# Changing a minibinder against a Chitinophaga HPt domain

A tyrosine stood out from one of the target's helices, with a cysteine and valines nearby and charged residues farther out. This site belongs to an HPt domain-containing protein from Chitinophaga, and the binder was an 83-residue helical miniprotein. All structures and outcomes here are model predictions, untested by experiment.

Target sequence: MSDALYQPRFEFDTRLDSSLYLTYEQNECYALVVFENYVASIQLKLAELEDAVSDKDVSKIDLLAHAHISTYNYVGLSHIAEIMREIRHRVNTYDWDHVKHLTEQARVQTEDASPIISQELERLQLFIKNNQL

Starting binder: SILEEAKRLVRRRLKKIIKGDFDLDNLQALIAYEIREMKKIIKDRKEFKKVVEEAIKVIDEGDLSPETKKKLKERIYEVLKEN

Computed backbone of the complex, before any changes:
Amino acid sequence: MSDALYQPRFEFDTRLDSSLYLTYEQNECYALVVFENYVASIQLKLAELEDAVSDKDVSKIDLLAHAHISTYNYVGLSHIAEIMREIRHRVNTYDWDHVKHLTEQARVQTEDASPIISQELERLQLFIKNNQL
Amino acid sequence: SILEEAKRLVRRRLKKIIKGDFDLDNLQALIAYEIREMKKIIKDRKEFKKVVEEAIKVIDEGDLSPETKKKLKERIYEVLKEN
Repeated sequence: MSDALYQPRFEFDTRLDSSLYLTYEQNECYALVVFENYVASIQLKLAELEDAVSDKDVSKIDLLAHAHISTYNYVGLSHIAEIMREIRHRVNTYDWDHVKHLTEQARVQTEDASPIISQELERLQLFIKNNQL
Repeated sequence: SILEEAKRLVRRRLKKIIKGDFDLDNLQALIAYEIREMKKIIKDRKEFKKVVEEAIKVIDEGDLSPETKKKLKERIYEVLKEN
């Protein structure tokens, strides 16, 4: 039997939630696109949210947090995506102390995840190169 | 036919991208990736134009703001100008 009938798939690091990746049929090239976007943009996206929270701009916080749910879920950081959902909930009840706390928590957890995401991006790039994708 | 298969694939994949992503950067990047891949597969210019038209149709059908639809179409047109 030829090796073309069996092809291994990239598997996320077990610290990352691969449920959305599985929804996209384990498309490694899609994963590369979203991991590259994440690394390139996450600092700006967080700064935008932090600025909106500082301004107490309810509609902007809701819009940004909604988009950020997707941002974090695509790279398997579902626990931070849940923080974004909670921010949306709290801003709708004008709970500014919790919104501020959750935003700070999101920053801390994003920084904590940075080496994991960097490792995953490198693993993914190597997998794609080694499998001629 | 290769053309009809490409149109079905673009429709299926773009529908998933649009439904599953609220982040404009990711939407634009994934759509651009798909258009580039179809350009590698469909060499006939007239047939490739039909694949692009299908992609635009899927964007127009999407539950997206007019501004988002405009930005996604602009991204496609930028990719078409590449080499």

The binder's second helix lay across target Tyr30, Val33 and Val34, its first helix reached target Glu25, and the connecting loop met target Tyr74. Each trial changed the incumbent, the best design so far. Residues are the binder's unless marked as the target's.

## Trial 1: Ile76→Val

Ile76, in the fourth helix, had no steady target contact. With valine, the design came out ahead in the prediction and became the incumbent. Val76 made no contact either, but Lys16 now packed against target Glu25, and Asp21 formed a backbone hydrogen bond with target Tyr74. The benefit was presumably indirect.

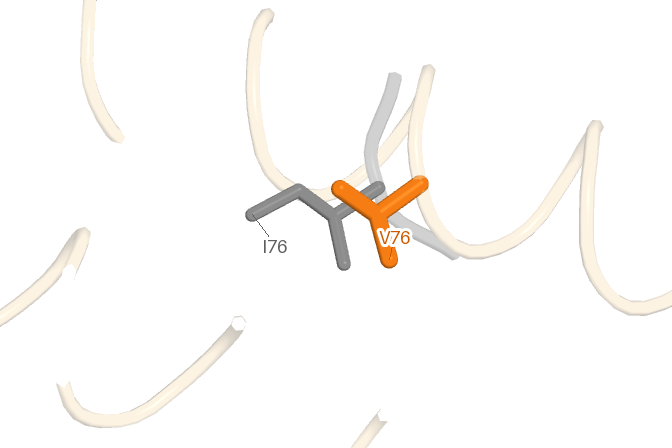
Ile76→Val, with the old side chain gray and the new one orange; target residues, blue in close-ups, are too distant to appear. In every panel, a dashed line is a polar contact in that particular model; the description keeps to bonds found in a majority of the models.

## Trial 2: Leu30→Phe

Leu30, in the second helix, rested on target Tyr30, Val33 and Val34. The phenylalanine variant was expected to be a far weaker binder, and no reliable binding arrangement emerged. A rigid ring probably did not fit where the smaller leucine had.

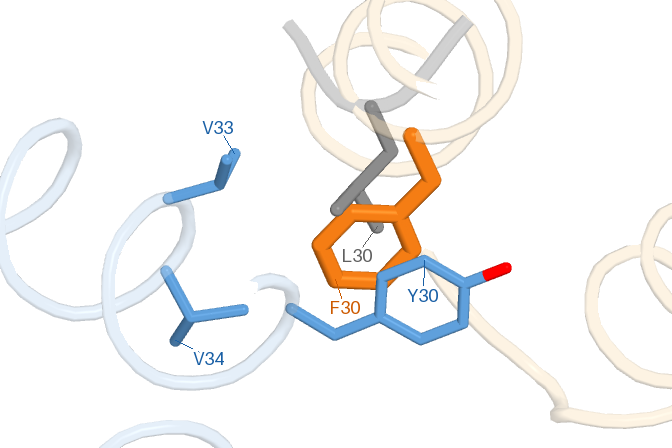
Leu30→Phe with target Tyr30, Val33 and Val34.

## Trial 3: Ile17→Leu, Ala29→Val, Glu34→Phe

Ile17, in the first helix, leaned on target Tyr30. In the second, Glu34 packed and hydrogen-bonded with that tyrosine, and Ala29 grazed target Val33. The changes came out far behind in the prediction. The binder's placement became uncertain; disturbing both sides of the tyrosine's surroundings may have contributed.

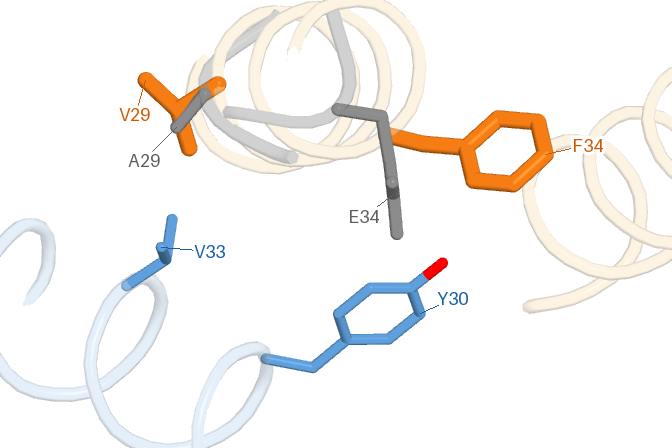
Ala29→Val and Glu34→Phe with target Tyr30 and Val33.

## Trial 4: Glu34→Lys

This change reversed the charge of Glu34, the hydrogen-bonding partner of target Tyr30. A far weaker binder was predicted. Lys34 kept both the bond and the packing, so its contacts did not explain the loss. Elsewhere, Arg13 gained a salt bridge to target Glu25, while Phe22 lost target Tyr24 and gained target His66. The positive charge may have shifted the fit.

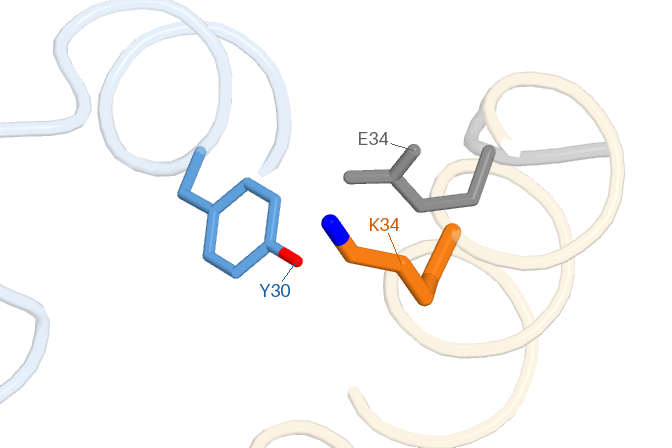
Glu34→Lys with target Tyr30.

## Trial 5: Leu30→Phe, Glu34→Asn

Leu30 and Glu34 both touched target Tyr30, and Leu30 also covered the nearby valines. Their replacements fell far behind in the prediction, with no dependable placement. Phe30 had done this alone, so the effect of Asn34 remained unknown.

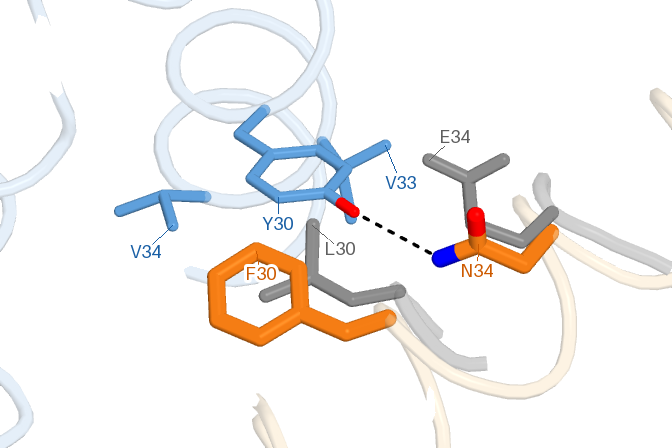
Leu30→Phe and Glu34→Asn with target Tyr30, Val33 and Val34.

## Trial 6: Gly20→Ala, Asp25→Thr, Asn26→Tyr

Gly20, in the loop, had a backbone hydrogen bond with target Tyr74. Early in the second helix, Asp25 formed a salt bridge with target Lys45, and Asn26 hydrogen-bonded to target Asn37. The variant was expected to bind more weakly. Tyr26 spread over target Val34, Asn37, Thr71 and Tyr74 and bonded to the backbone of target Tyr38, but Ala20 lost contact and Thr25 only brushed the lysine. The added packing apparently did not repay the lost polar pairings.

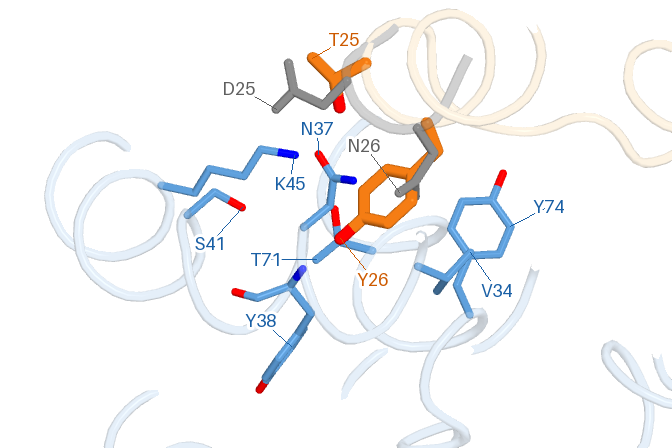
Asp25→Thr and Asn26→Tyr with target residues including Asn37, Tyr38 and Lys45.

## Trial 7: Lys16→Leu, Leu30→Tyr

Lys16, in the first helix, packed and formed a salt bridge with target Glu25; Leu30 occupied the hydrophobic patch. Predicted binding was far weaker, and the binder found no trustworthy position. Another oversized ring at position 30 was a plausible cause, though the lost charge could also have mattered.

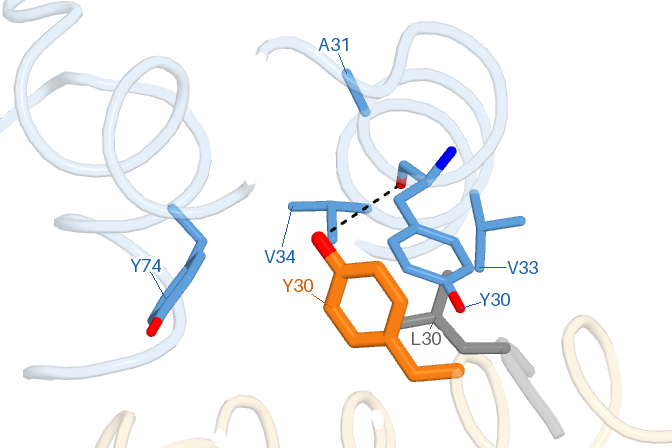
Leu30→Tyr with target residues including Tyr30, Val33 and Val34.

## Trial 8: Asp21→Ile, Phe22→Val

In the loop, Asp21 had its backbone bond with target Tyr74, and Phe22 lay against target Tyr24 and Tyr74. The prediction came out about level, and the incumbent stayed. Ile21 now packed on both tyrosines, while Val22 supplied the backbone bond. This exchange of roles may have preserved the fit.

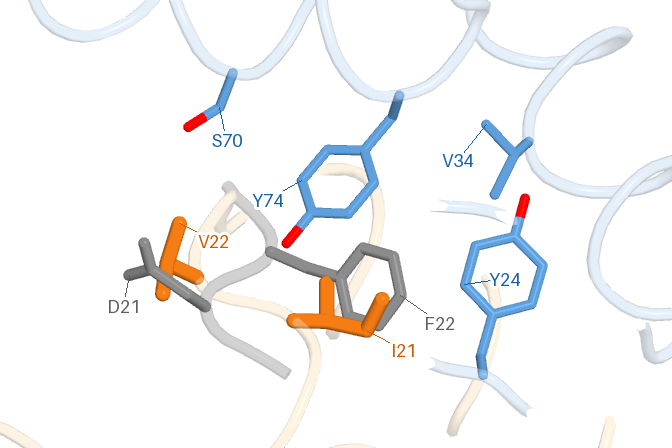
Asp21→Ile and Phe22→Val with target Tyr24, Val34, Ser70 and Tyr74.

## Trial 9: Asp21→Met, Ala29→Val, Glu34→Phe

Asp21 bonded to target Tyr74, Ala29 skimmed target Val33, and Glu34 held target Tyr30. This combination landed far behind in the prediction. Met21 and Val29 packed against their predecessors' partners, but Phe34 scarcely reached Tyr30 and could not hydrogen-bond to it. Phe22 also left target Tyr24 and Tyr74. Either loss could have outweighed the new packing.

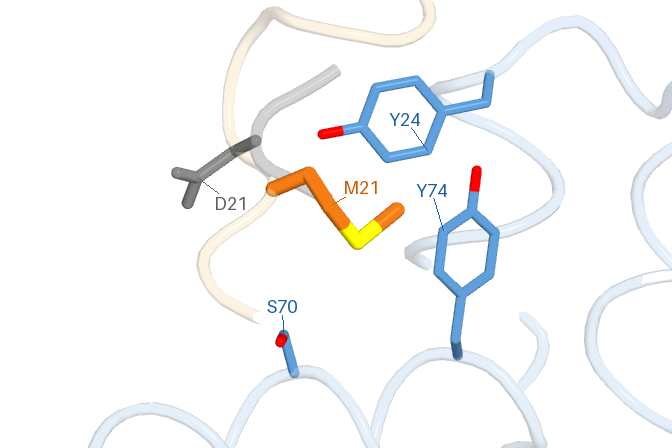
Asp21→Met with target Tyr24, Ser70 and Tyr74.

## Trial 10: Asp23→Pro, Gly62→Ala

Asp23, in the loop, had a salt bridge with target Lys45 and a hydrogen bond with target Thr71. Gly62, in another loop, had no steady contact. The pair was expected to give a stronger binder and was carried forward. Pro23 packed against target Ser70 and Tyr74, Asp25 gained a hydrogen bond to target Asn37, and Asn26 settled on target Val34. Both changes restrict backbone motion, so either might have helped by stiffening a loop.

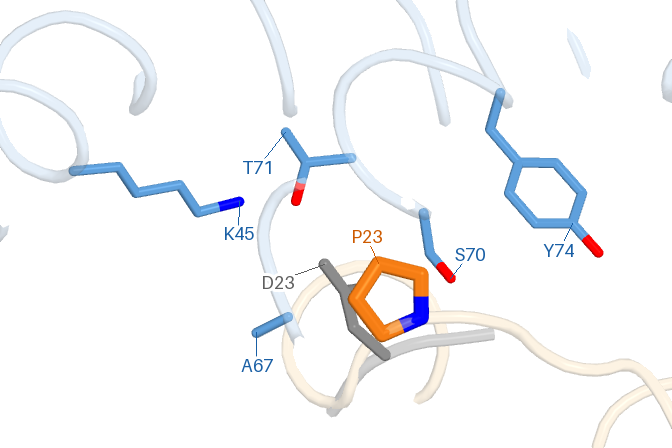
Asp23→Pro with target residues including Lys45, Ser70, Thr71 and Tyr74.

## Trial 11: Val10→Ile, Arg11→Lys, Gly20→His

Val10 and Arg11, in the first helix, had no lasting target contact, nor by now did Gly20. The variant moved ahead in the prediction and became the incumbent. Only His20 reached the target, packing on its Tyr24. Contact between the rings was a plausible reason, although that change was not tested alone.

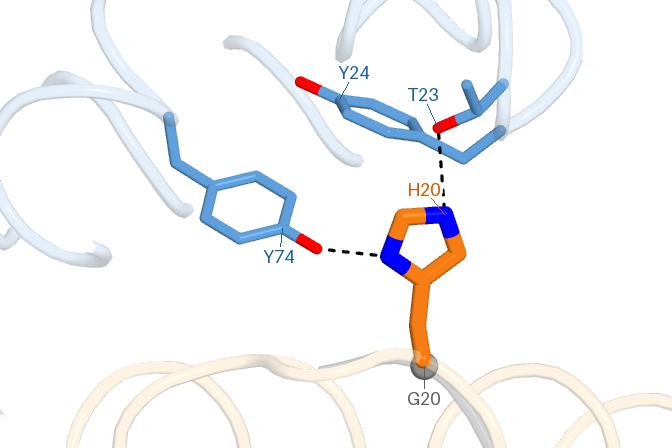
Gly20→His with target Thr23, Tyr24 and Tyr74.

## Trial 12: Lys16→Arg, Ile18→Phe, His20→Ser

Lys16 paired with target Glu25, His20 rested on target Tyr24, and Ile18, in the first helix, had no steady partner. A weaker binder was expected. Arg16 lost the salt bridge despite keeping the charge, Phe18 made no contact, and Ser20 only grazed target Tyr74. The lost bridge and ring packing probably contributed.

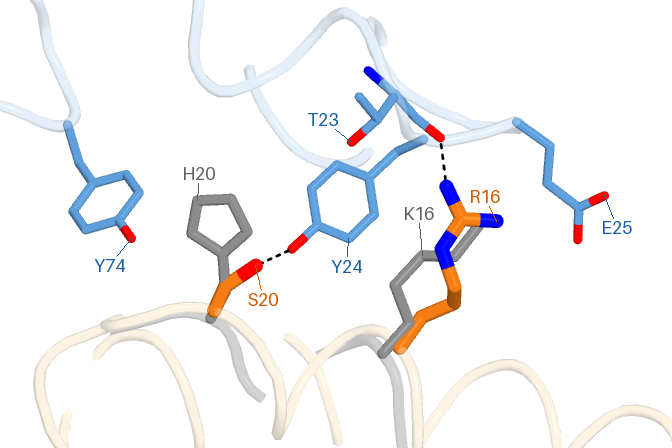
Lys16→Arg and His20→Ser with target Thr23, Tyr24, Glu25 and Tyr74.

## Trial 13: Arg13→Phe, Phe22→Tyr

Arg13, in the first helix, brushed target Tyr30, while Phe22 nestled among target Tyr24, Val34 and Tyr74. The prediction put this variant far behind. Phe13 packed on Tyr30, but Tyr22 retained only Tyr74. Its hydroxyl may have suited that hydrophobic space poorly, though Phe13 could share responsibility.

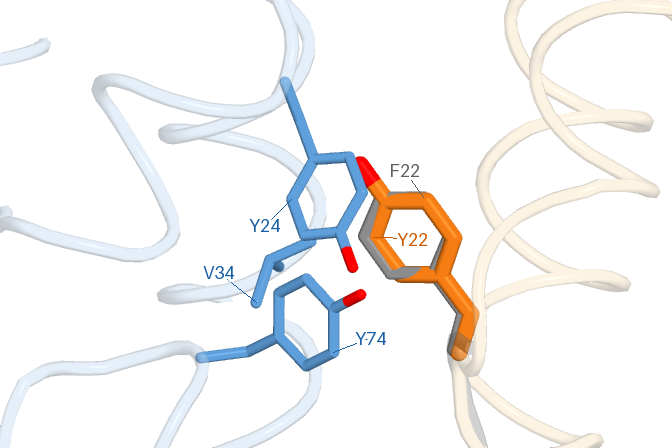
Phe22→Tyr with target Tyr24, Val34 and Tyr74.

## Trial 14: Leu9→Val, Lys16→Arg, His20→Ser

Leu9, in the first helix, had no steady contact; Lys16 and His20 engaged target Glu25 and Tyr24. The design was expected to be a far weaker binder. Arg16 and Ser20 again lost those partners. Val9 stayed off the target, so the contacts did not explain why the drop exceeded trial 12's.

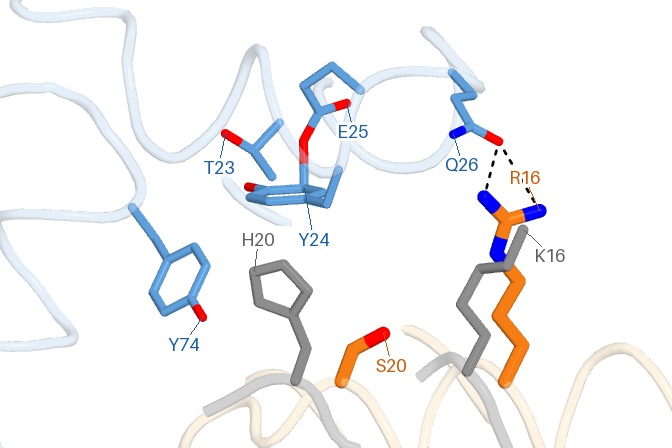
Lys16→Arg and His20→Ser with target residues including Tyr24, Glu25 and Tyr74.

## Trial 15: His20→Arg, Asp21→Ser

His20 lay on target Tyr24, and Asp21 now only skimmed target Ser70 and Tyr74. The changes came out behind in the prediction. Ser21 brushed Tyr74, and Arg20 made a backbone hydrogen bond with it. As with Ser20, losing the Tyr24 packing was a likely cost.

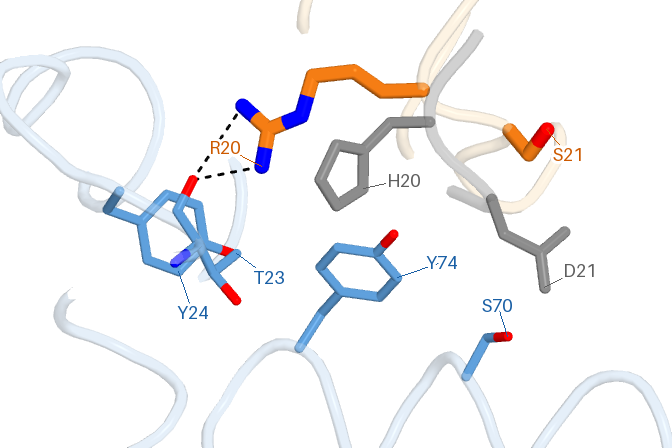
His20→Arg and Asp21→Ser with target Thr23, Tyr24, Ser70 and Tyr74.

## Trial 16: Tyr33→Ile, Glu34→Pro

Tyr33, in the second helix, covered target Cys29, Tyr30 and Val33, beside Glu34's bond to Tyr30. Far weaker binding was predicted. Ile33 no longer reached the cysteine, Pro34 lost contact, and Pro23 slipped off target Tyr74. Proline, lacking a backbone hydrogen-bond donor, may also have distorted the helix.

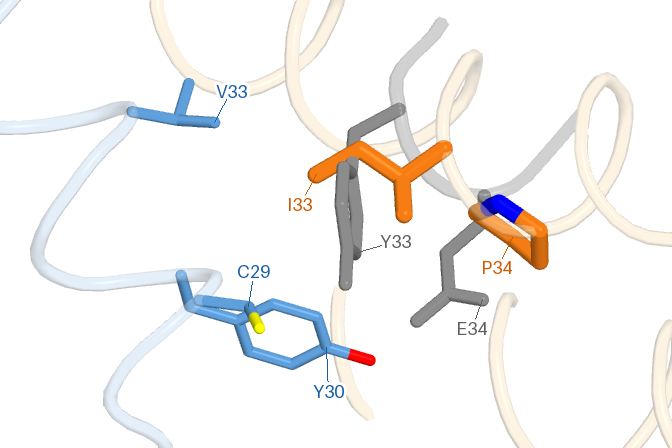
Tyr33→Ile and Glu34→Pro with target Cys29, Tyr30 and Val33.

## Trial 17: Pro23→Phe, Glu34→Asp

Pro23 sat against target Ser70 and Tyr74, and Glu34 against target Tyr30. This pair trailed the incumbent in the prediction. Asp34 kept the hydrogen bond and packing, while Phe23 traded Tyr74 for target Ala67 and a backbone bond with Ser70. A looser loop or the shorter acid could have been responsible.

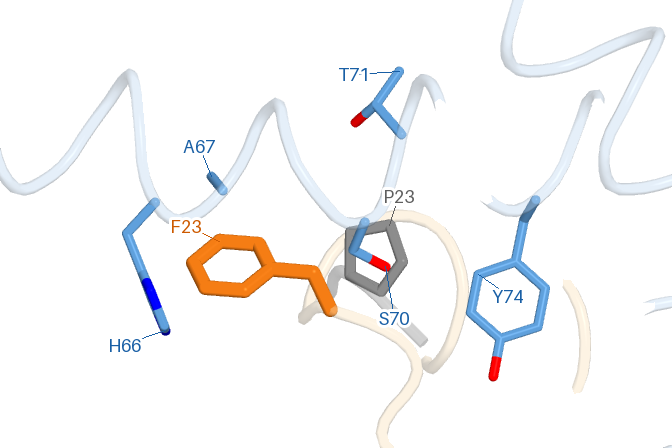
Pro23→Phe with target residues including Ala67, Ser70 and Tyr74.

## Trial 18: Ala32→Gly, Val58→Thr, Leu80→Tyr

These residues, in the second, third and fourth helices respectively, had no steady target contacts. Predicted binding was essentially unchanged, and the incumbent stayed. The replacements also remained off the interface, which probably explained the tolerance.

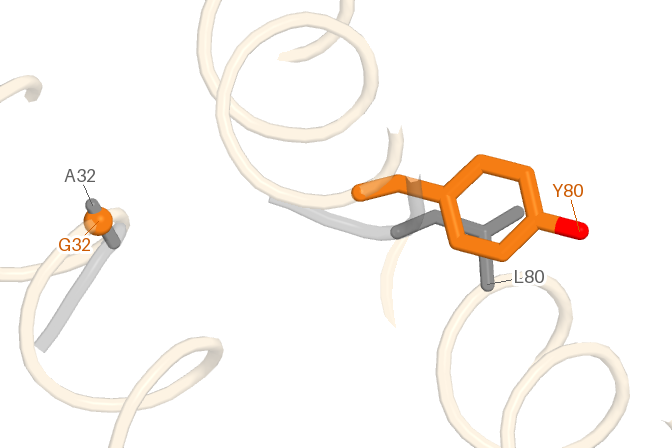
Ala32→Gly and Leu80→Tyr, with no target residue near enough to draw.

## The resulting design

The best design came from trial 11, carrying Val10→Ile, Arg11→Lys, Gly20→His, Asp23→Pro, Gly62→Ala and Ile76→Val. It was expected to be a far stronger binder than the start, with a confidently modelled interface.

Final binder: SILEEAKRLIKRRLKKIIKHDFPLDNLQALIAYEIREMKKIIKDRKEFKKVVEEAIKVIDEADLSPETKKKLKERVYEVLKEN

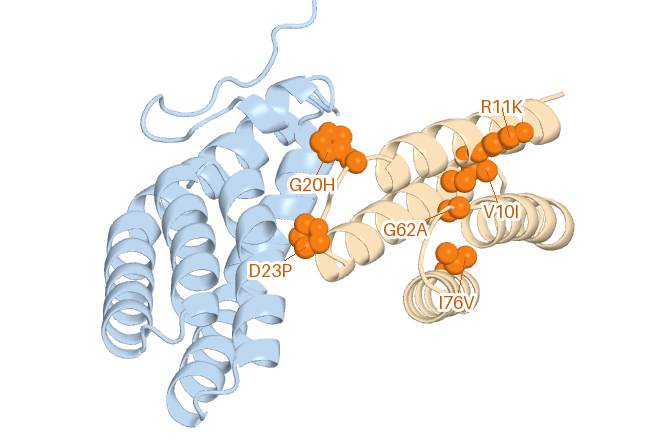
The whole final complex, with the target pale blue, the binder pale orange and side chains differing from the start as orange spheres.

## What this target wants

The predictions favored surrounding target Tyr30 with hydrophobic Ile17 and Leu30, aromatic Tyr33 and hydrogen-bonding Glu34. The clearest evidence concerned positions 30 and 34, where phenylalanine and lysine, respectively, were each very costly alone.

In the loop, the favored designs placed a ring, His20, on target Tyr24, and compact Pro23 on target Ser70 and Tyr74. Phe22 supplied hydrophobic packing, though Ile21 with Val22 served about as well in an earlier incumbent. Around this, the predictions favored Lys16 opposite target Glu25, acidic Asp25 opposite target Lys45, and polar Asn26 beside target Asn37. These preferences came from grouped changes and were less certain.

They argued against aromatic rings at position 30, replacing Glu34, and accepting extra hydrophobic contact at the expense of well-placed polar pairs or the packing on target Tyr24.